# Shaping a nanobody to a YdhG-like protein

The starting design was a 118-residue nanobody, modelled with all three of its binding loops (CDR1, CDR2 and CDR3) against a YdhG-like domain-containing protein from Devosiaceae.

Target sequence: MVADLLQIVRSFPQPVADLAQNLALTLLSVRPDLDAKARLGWGSVNYRHPTAGFVCAIFPMEDHVSLVFEHGRLLSSPLLEGDGKQVRFIRFEPGTPIPEDEIAILLAEAIALKA

Starting nanobody: QVQLVETGGGLVQPGGSLKLSCAASGSTSNIYLMGWYRQAPGKQRELVATMGFNGVIDSEDSVKGRFTISRDNAKNTVYLQMNSLKPEDTAVYYCNAGKLFREGLHYWGQGTQVTVSS

Modelled complex:
């Protein structure tokens, strides 16, 4: 994960690269049962649960980091943005603390949707 | 279903250039990955270049500096600018598109022939 993540983020500004790496580790800290894979061709870090399957993905962007959920419309976090049919995302800005407790609640909800 | 249509292949002399284009149509939501693979006679299909929707590129070393991938996300179209073409670039070039939440679900075009011959 670490080497491939570095390849993904090297084309982004350093504050975004740092945030993407911090967020990637934070997701594993709050949900150590997730399997994280940095996918160079996709430009993302993809998170799968052993029984729920694909949960979310981290995308570094030019000036922020996006955390994307396939069925985000069914999730209740006030952090979620987007106007698509099902997909929602959270926008993380450099210099703003990562809200770990809110993310932990959201990840638990996202995993439970498959049950 | 997603349909991929490649254009821009052809016969070119060594040192020449071609630009390939591939447009996706149909159920195009959540296409996060687009790119190009190629297959020469008697060889396995191999990666040429891919681009994520955030602009991250993965490409084979032998084409770096000669081939440039680009995308128009609004049109669901990926391009491959091929410069300084060599006879070893002769292959069928296939467009590929992948959906994020279905990591194993990829769509392929029918391919376009590129022939580099003097």
């Amino acid at each position: 994960m670490v080497a491939d993540l570095l390849q993904i983020v090297r084309s982004f500004p350093q504050p975004v690269a740092d945030l993407a790496q911090n967020l990637a580790l934070t997701l594993l800290s709050v949900r150590p049962d997730l399997d994280a894979k940095a996918r160079l061709g996709w430009g993302s870090v993809n998170y799968r649960h052993p029984t729920a399957g694909f949960v979310c993905a981290i995308f570094p962007m030019e000036d922020h980091v996006s955390l994307v959920f396939e069925h985000g419309r069914l999730l209740s976090s006030p952090l979620l943005e987007g106007d698509g049919k099902q997909v929602r995302f959270i926008r993380f800005e450099p210099g703003t603390p990562i809200p770990e407790d809110e993310i932990a609640i959201l990840l638990a909800e996202a995993i439970a949707l498959k049950a | 279903q997603v349909q991929l249509v490649e254009t821009g292949g052809g016969l070119v002399q060594p040192g020449g250039s071609l630009k390939l284009s591939c447009a996706a149509s149909g159920s195009t939501s959540n296409i996060y990955l687009m790119g190009w693979y190629r297959q020469a006679p008697g060889k396995q299909r191999e990666l040429v270049a891919t681009m994520g929707f955030n602009g991250v590129i993965d490409s084979e070393d032998s084409v770096k500096g000669r081939f440039t991938i680009s995308r128009d996300n609004a049109k669901n179209t990926v391009y491959l600018q091929m410069n300084s073409l060599k006879p070893e670039d002769t292959a069928v070039y296939y467009c590929n598109a992948g959906k994020l939440f279905r990591e194993g679900l990829h769509y392929w075009g029918q391919g376009t022939q590129v022939t580099v011959s003097s």

In CDR1, Tyr32 and Leu33 lay against target Trp42. In CDR2, Asn54 hydrogen-bonded to the target backbone at Gly43 and Pro60. CDR3 placed Leu100 and Phe101 beside target Phe54 and formed salt bridges from Arg102 to target Glu70 and from Glu103 to target Arg39 and Arg48.

All structures and binding effects described here came from computation, not measurement. Residues are numbered sequentially along each chain, not by an antibody scheme. Each round began from the best design so far, called the reference.

## 1. Val56Ile/Gly98Leu

The predicted outcome of Val56Ile/Gly98Leu was a large loss of binding. Val56 in CDR2 had rested on target Phe12 and Gly43, while Gly98 in CDR3 had only grazed target Trp42. The variant could not be placed reliably on the target, perhaps because the added bulk crowded one of the loops. The starting design remained the reference.

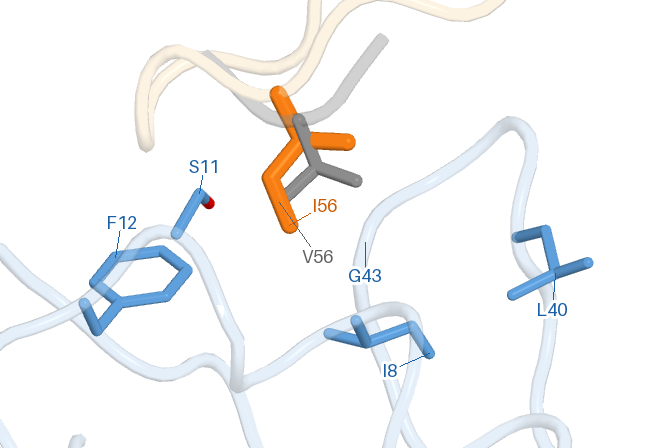
Val56Ile near target Ile8, Phe12 and Gly43, with the old side chain gray, the new one orange and target residues blue. Dashes in these pictures mark polar contacts in a single prediction; only those that persist from model to model count as bonds in the text.

## 2. Gly52Ser/Gly104Asp

Following Gly52Ser/Gly104Asp, predicted affinity increased. In CDR2, Ser52 settled against target Trp42, which glycine had hardly reached. Asp104 in CDR3, like its predecessor, made no lasting contact, and the bridge from binder Arg102 to target Glu70 disappeared. Serine plausibly filled a small gap, although aspartate may also have altered its loop. The variant became the reference.

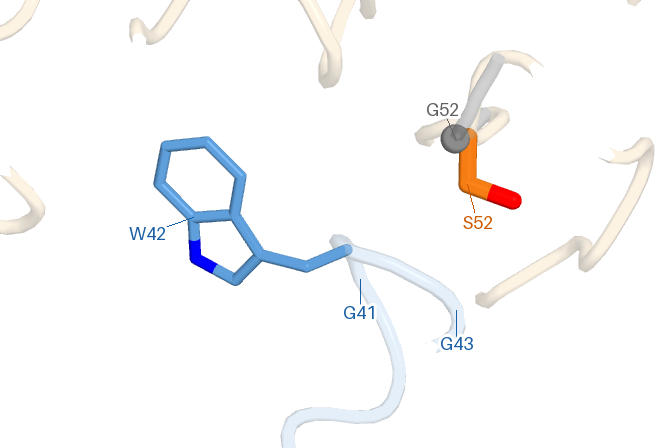
Gly52Ser beside target Gly41, Trp42 and Gly43.

## 3. Tyr32Trp/Phe101Ala

Binding was computed for Tyr32Trp/Phe101Ala, which hurt it severely. Trp32 kept the tyrosine's partners, target Trp42 and Phe59. Ala101 still met target Phe54 and Glu70 but fell short of Val68 and Val87. Although binder Leu100 picked up those valines, removing the ring probably left this hydrophobic patch poorly filled. The pair was discarded.

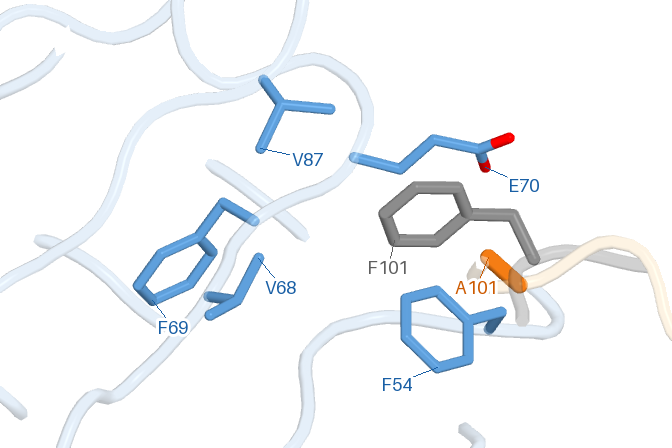
Phe101Ala among target Phe54, Val68, Glu70 and Val87.

## 4. Ser52Arg/Leu100Trp

After Ser52Arg/Leu100Trp, modelled binding deteriorated sharply. Ser52 had touched target Trp42, and Leu100 had nestled among target Trp42, Phe54, Ala57 and Phe59. No dependable complex emerged with the much larger replacements, suggesting that at least one lacked room. The reference stood.

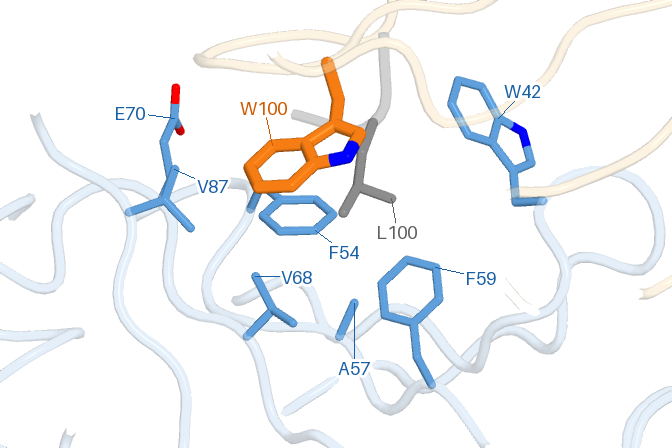
Leu100Trp, overlaid on the reference pose, with target Trp42, Phe54, Ala57 and Phe59.

## 5. Gly98Ile/Lys99Tyr

As a variant of the reference, Gly98Ile/Lys99Tyr was predicted to be a far weaker binder. Both original CDR3 residues had merely brushed target Trp42, and the variant had no well-defined position. Such light contacts did not explain the loss, though branched isoleucine may have prevented a backbone shape open to glycine. Neither mutation was kept.

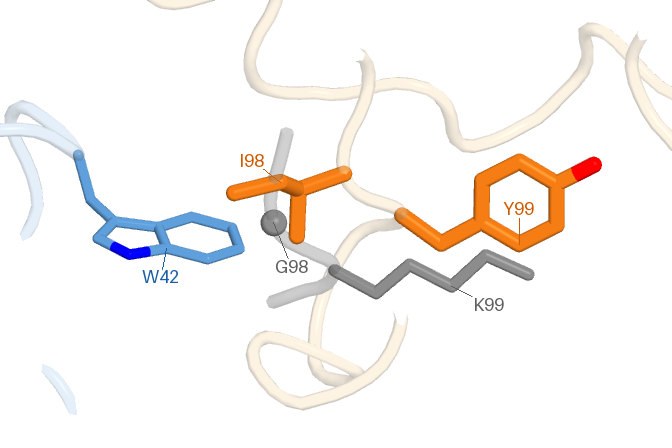
Gly98Ile/Lys99Tyr next to target Trp42.

## 6. Tyr32Trp/Glu103Trp

The Tyr32Trp/Glu103Trp mutations boosted predicted affinity. Trp32 stayed against target Trp42 and Phe59 and added a hydrogen bond to the backbone of that Trp42. Trp103 gave up glutamate's salt bridges to target Arg39 and Arg48 and its hydrogen bond to target Asn46, but still lay against target Trp42, Asn46 and Phe54. Binder Leu100 lost contact with target Trp42 and Phe54.

A broad indole ring at 103 may have suited this aromatic surface better than a carboxylate, which is costly to strip of water, but the new bond from Trp32 could also have contributed. Both mutations entered the reference.

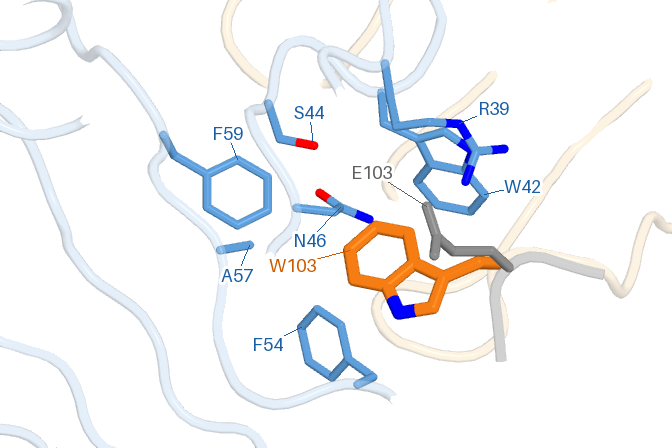
Glu103Trp with target Arg39, Trp42, Asn46 and Phe54.

## 7. Asp58Val/Trp103Glu

For Asp58Val/Trp103Glu, the computed outcome was a loss of binding. Val58 in CDR2 leaned on target Leu40, as aspartate had. Glu103 recovered the bridge to target Arg39 but lacked tryptophan's contacts with target Trp42, Asn46 and Phe54, suggesting that the ion pair was worth less than the packing. The reference was retained.

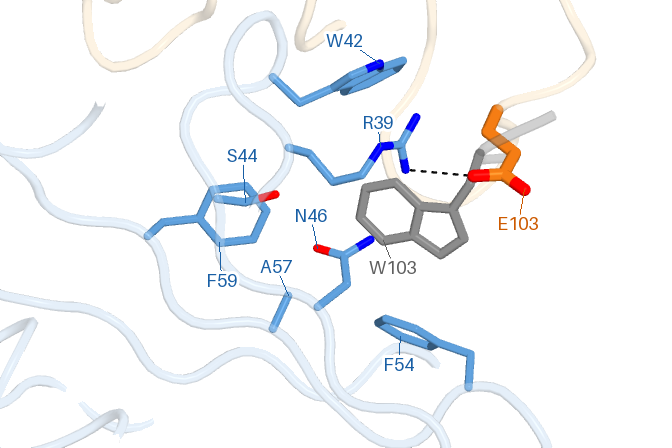
Trp103Glu facing target Arg39, Trp42, Asn46 and Phe54.

## 8. Asn54Ser/Asp58Lys

Following Asn54Ser/Asp58Lys, expected affinity decreased steeply. Binder Asn54 had touched target Phe12 and bonded to the target backbone at Gly43 and Pro60, while Asp58 had adjoined target Leu40. The variant gave no trustworthy arrangement and was dropped. Serine may have been too short to make those bonds, although the charge reversal at 58 could also have mattered.

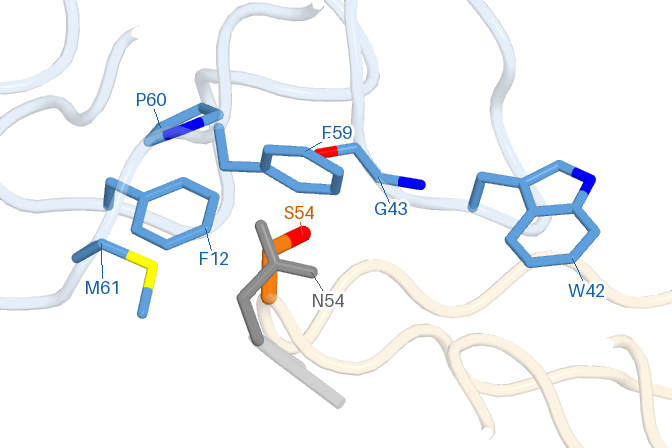
Asn54Ser, overlaid on the reference pose, with target Phe12, Gly43 and Pro60.

## 9. Ile57Pro/Gly98Ala

Binding was modelled for Ile57Pro/Gly98Ala, which greatly impaired it. Ile57 in CDR2 had made no persistent contact, and Gly98 had only skimmed target Trp42, yet the variant found no convincing placement. Both substitutions restrict the backbone, so altered loop shape was a possible cause. The reference was unchanged.

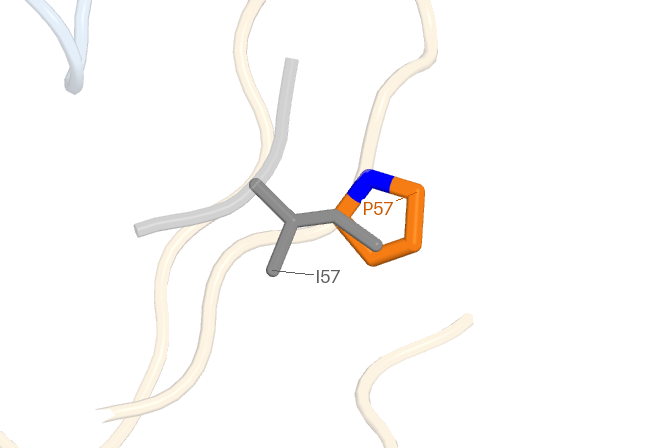
Ile57Pro, with no target residue near enough to be drawn.

## 10. Ser52Gly/Trp103Glu

After Ser52Gly/Trp103Glu, predicted binding deteriorated greatly. Gly52 lost serine's contact with target Trp42. Glu103 paired with target Arg39, hydrogen-bonded to target Asn46 and touched Trp42, but did not cover target Phe54. As in round 7, polar bonds seemed not to repay lost packing, and the reference kept Ser52 and Trp103.

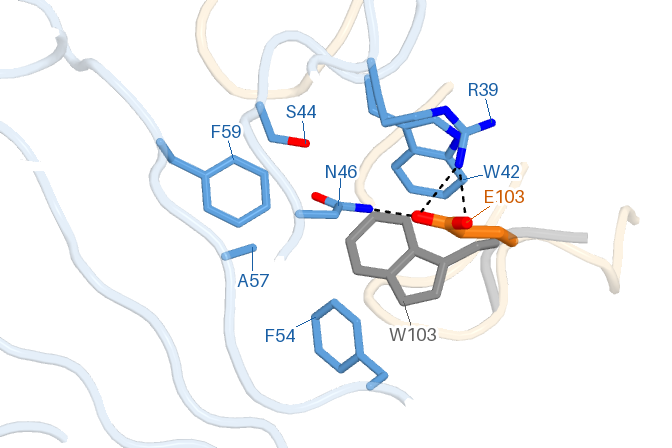
Trp103Glu amid target Arg39, Trp42, Asn46 and Phe54.

## 11. Leu33Ile/Asp58Val

The Leu33Ile/Asp58Val variant was predicted to be a stronger binder than the reference, and replaced it. Ile33 retained target Gly41 and Trp42 as partners, and Val58 retained target Leu40, so no new contact explained the gain. Valine is a more natural neighbor for leucine than aspartate is, and isoleucine may have fitted more snugly. Val58 had also appeared in round 7, where losing Trp103 could have masked a benefit.

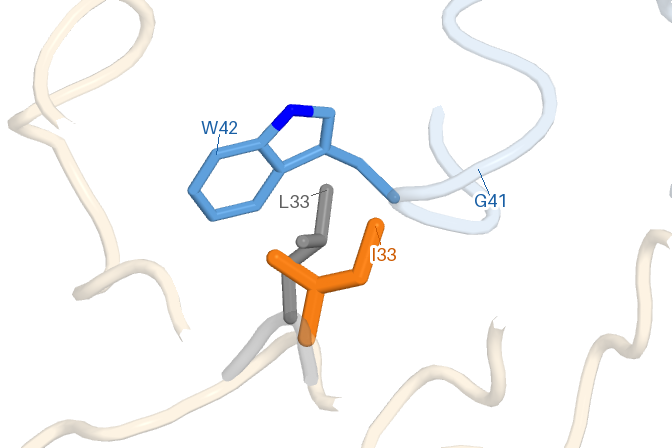
Leu33Ile against target Gly41 and Trp42.

## 12. Asn54Arg/Gly55Leu

The Asn54Arg/Gly55Leu mutations badly compromised predicted affinity. Arg54 lost asparagine's contacts with target Phe12 and Met61 and its backbone hydrogen bonds, while Leu55 scarcely reached target Pro60. The nanobody shifted, gaining contacts elsewhere but breaking the bond from its Trp32 to target Trp42. This suggested that Asn54 had helped fix its orientation. Neither mutation was adopted.

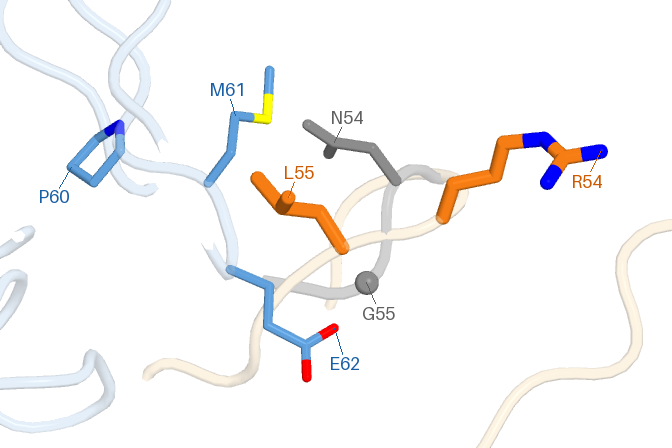
Asn54Arg/Gly55Leu near target Pro60, Met61 and Glu62, with the earlier binder overlaid on the new pose.

## 13. Ile33Tyr/Lys99Phe

The modelled outcome of Ile33Tyr/Lys99Phe was a large loss of binding. Tyr33 met target Gly41 and Trp42 as isoleucine had, and Phe99, like lysine, only grazed that tryptophan. The contacts therefore left the result unexplained, and the reference stood.

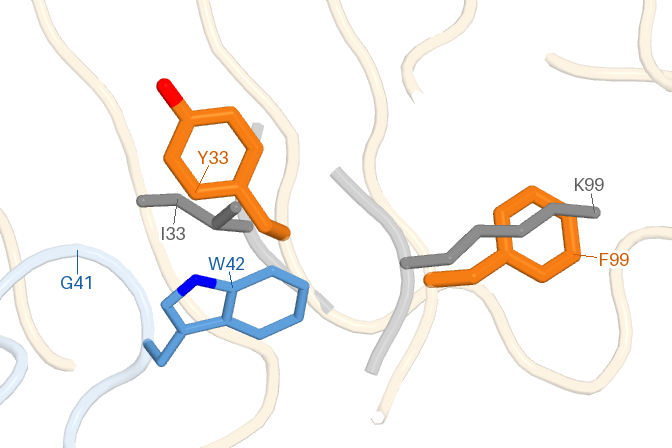
Ile33Tyr/Lys99Phe beside target Gly41 and Trp42.

## 14. Thr50Val/Gly55Lys

Following Thr50Val/Gly55Lys, predicted affinity was roughly maintained. Val50 brushed target Gly41 just as the similarly sized threonine had, and position 55 made no stable contact before or after. These CDR2 substitutions were probably tolerated because they lay at the margin of the interface. They were not carried forward.

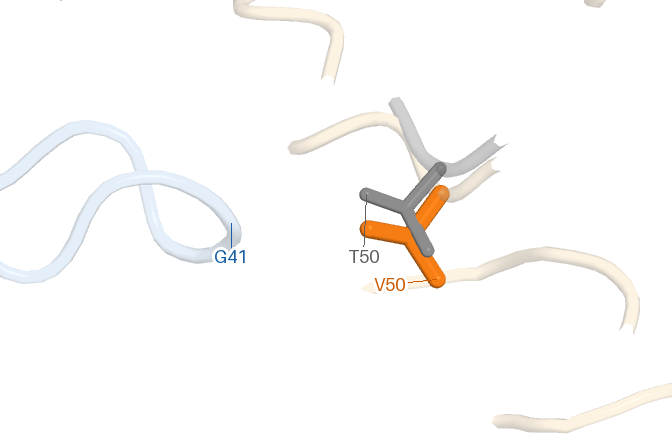
Thr50Val near target Gly41.

## 15. Ser52Glu/Asn54Gln

Binding was computed for Ser52Glu/Asn54Gln, which weakened it drastically. No reliable complex was obtained, and the pair was set aside. Glutamate may have forced bulk and charge into serine's place against target Trp42. Glutamine preserved asparagine's amide, but its extra carbon could have misaligned that group with the target backbone at Gly43 and Pro60.

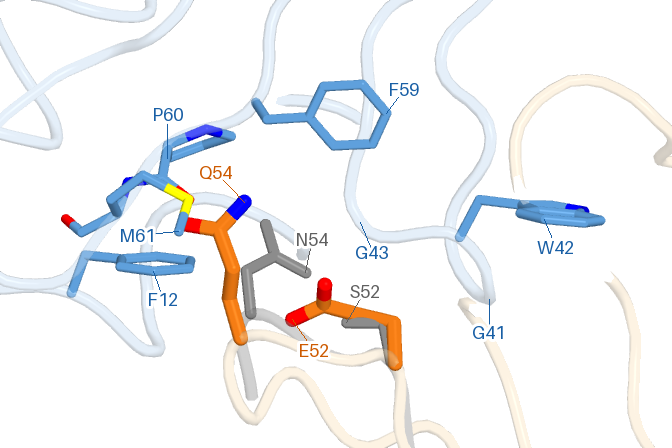
Ser52Glu/Asn54Gln, overlaid on the reference pose, with target Phe12, Trp42, Gly43 and Pro60.

## 16. Ser52Thr/Phe101Tyr

After Ser52Thr/Phe101Tyr, expected binding fell sharply. The variant's placement was uncertain, although each side chain had grown only a little. Threonine's methyl may have crowded target Trp42, or tyrosine's hydroxyl may have fitted poorly where phenylalanine had met target Phe54, Val68, Glu70 and Val87. The reference was kept.

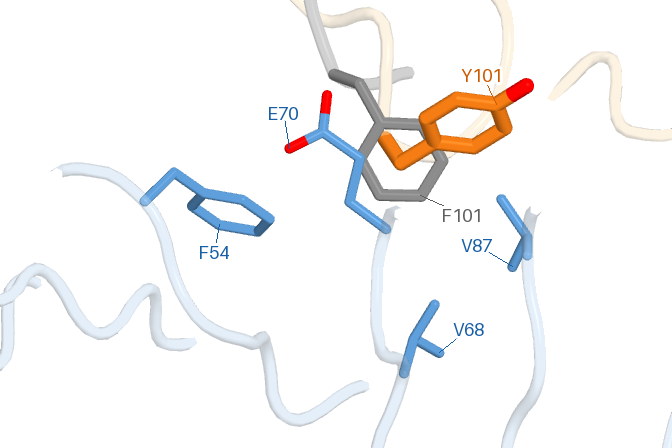
Phe101Tyr among target Phe54, Val68, Glu70 and Val87.

## 17. Asn54Asp/Phe101Leu

Relative to the reference, Asn54Asp/Phe101Leu was predicted to be a much weaker binder. It yielded no credible complex and was discarded. Aspartate matches asparagine in size, but its side chain cannot donate hydrogen bonds, as the target backbone may have required. Leucine might also have covered less of the patch around target Val68 and Val87.

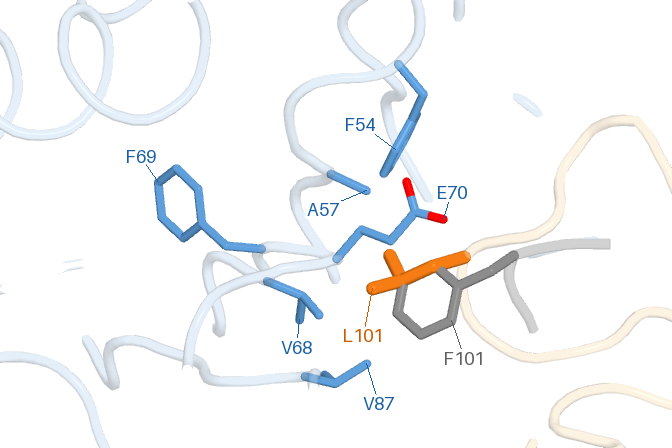
Phe101Leu with target Phe54, Val68, Glu70 and Val87.

## 18. Thr50Pro/Leu100Phe

The Thr50Pro/Leu100Phe mutations severely compromised computed affinity. Pro50 lost threonine's light touch on target Gly41, and Phe100 lay on target Trp42, whereas leucine had lain on target Phe59. Binder Met34 and Phe53 gained contacts, but Trp32 lost both its hydrogen bond and its packing against target Phe59. Either mutation could have disturbed CDR1, and neither was retained.

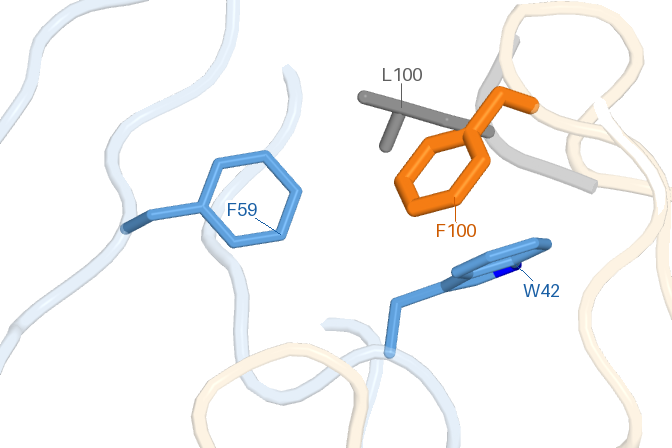
Leu100Phe beside target Trp42 and Phe59.

## The resulting design and the target's preferences

The best design was the reference established in round 11, which was predicted to bind far better than the start. It carried Tyr32Trp/Leu33Ile/Gly52Ser/Asp58Val/Glu103Trp/Gly104Asp.

Final nanobody: QVQLVETGGGLVQPGGSLKLSCAASGSTSNIWIMGWYRQAPGKQRELVATMSFNGVIVSEDSVKGRFTISRDNAKNTVYLQMNSLKPEDTAVYYCNAGKLFRWDLHYWGQGTQVTVSS

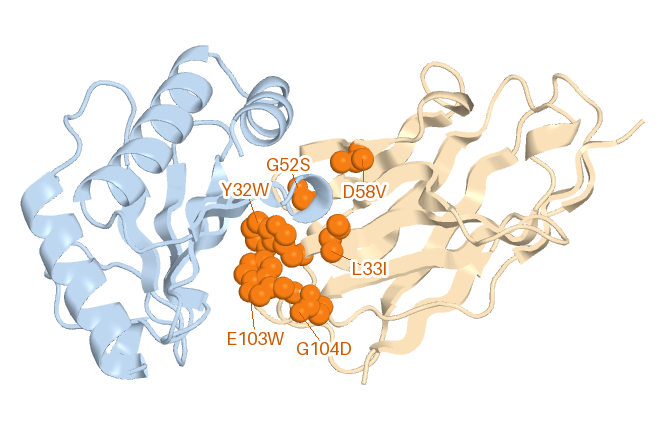
The final complex, with the target pale blue, the binder pale orange and side chains that differ from the start as orange spheres.

Because mutations came in pairs, preferences at single positions remained inferences. The predictions favored surrounding target Trp42 with closely fitting, uncharged side chains: tryptophan at binder positions 32 and 103, isoleucine at 33 and a small serine at 52. To one side, they favored Asn54, whose short amide reached the target backbone at Gly43 and Pro60, with Val56 on target Ile8 and Phe12 and Val58 on target Leu40. To the other, they favored Leu100 against target Phe59 and the unsubstituted ring of Phe101 over target Phe54, Val68, Glu70 and Val87.

The predictions disfavored designs that enlarged binder Ser52, replaced Asn54, Gly98 or Phe101, put aromatic rings at 33, 99 or 100, or introduced proline at 50 or 57. They also argued against restoring glutamate at 103 for its salt bridge. On this surface, modelled binding appeared to depend more on well-sized packing and hydrogen bonds to the target backbone than on pairing charges.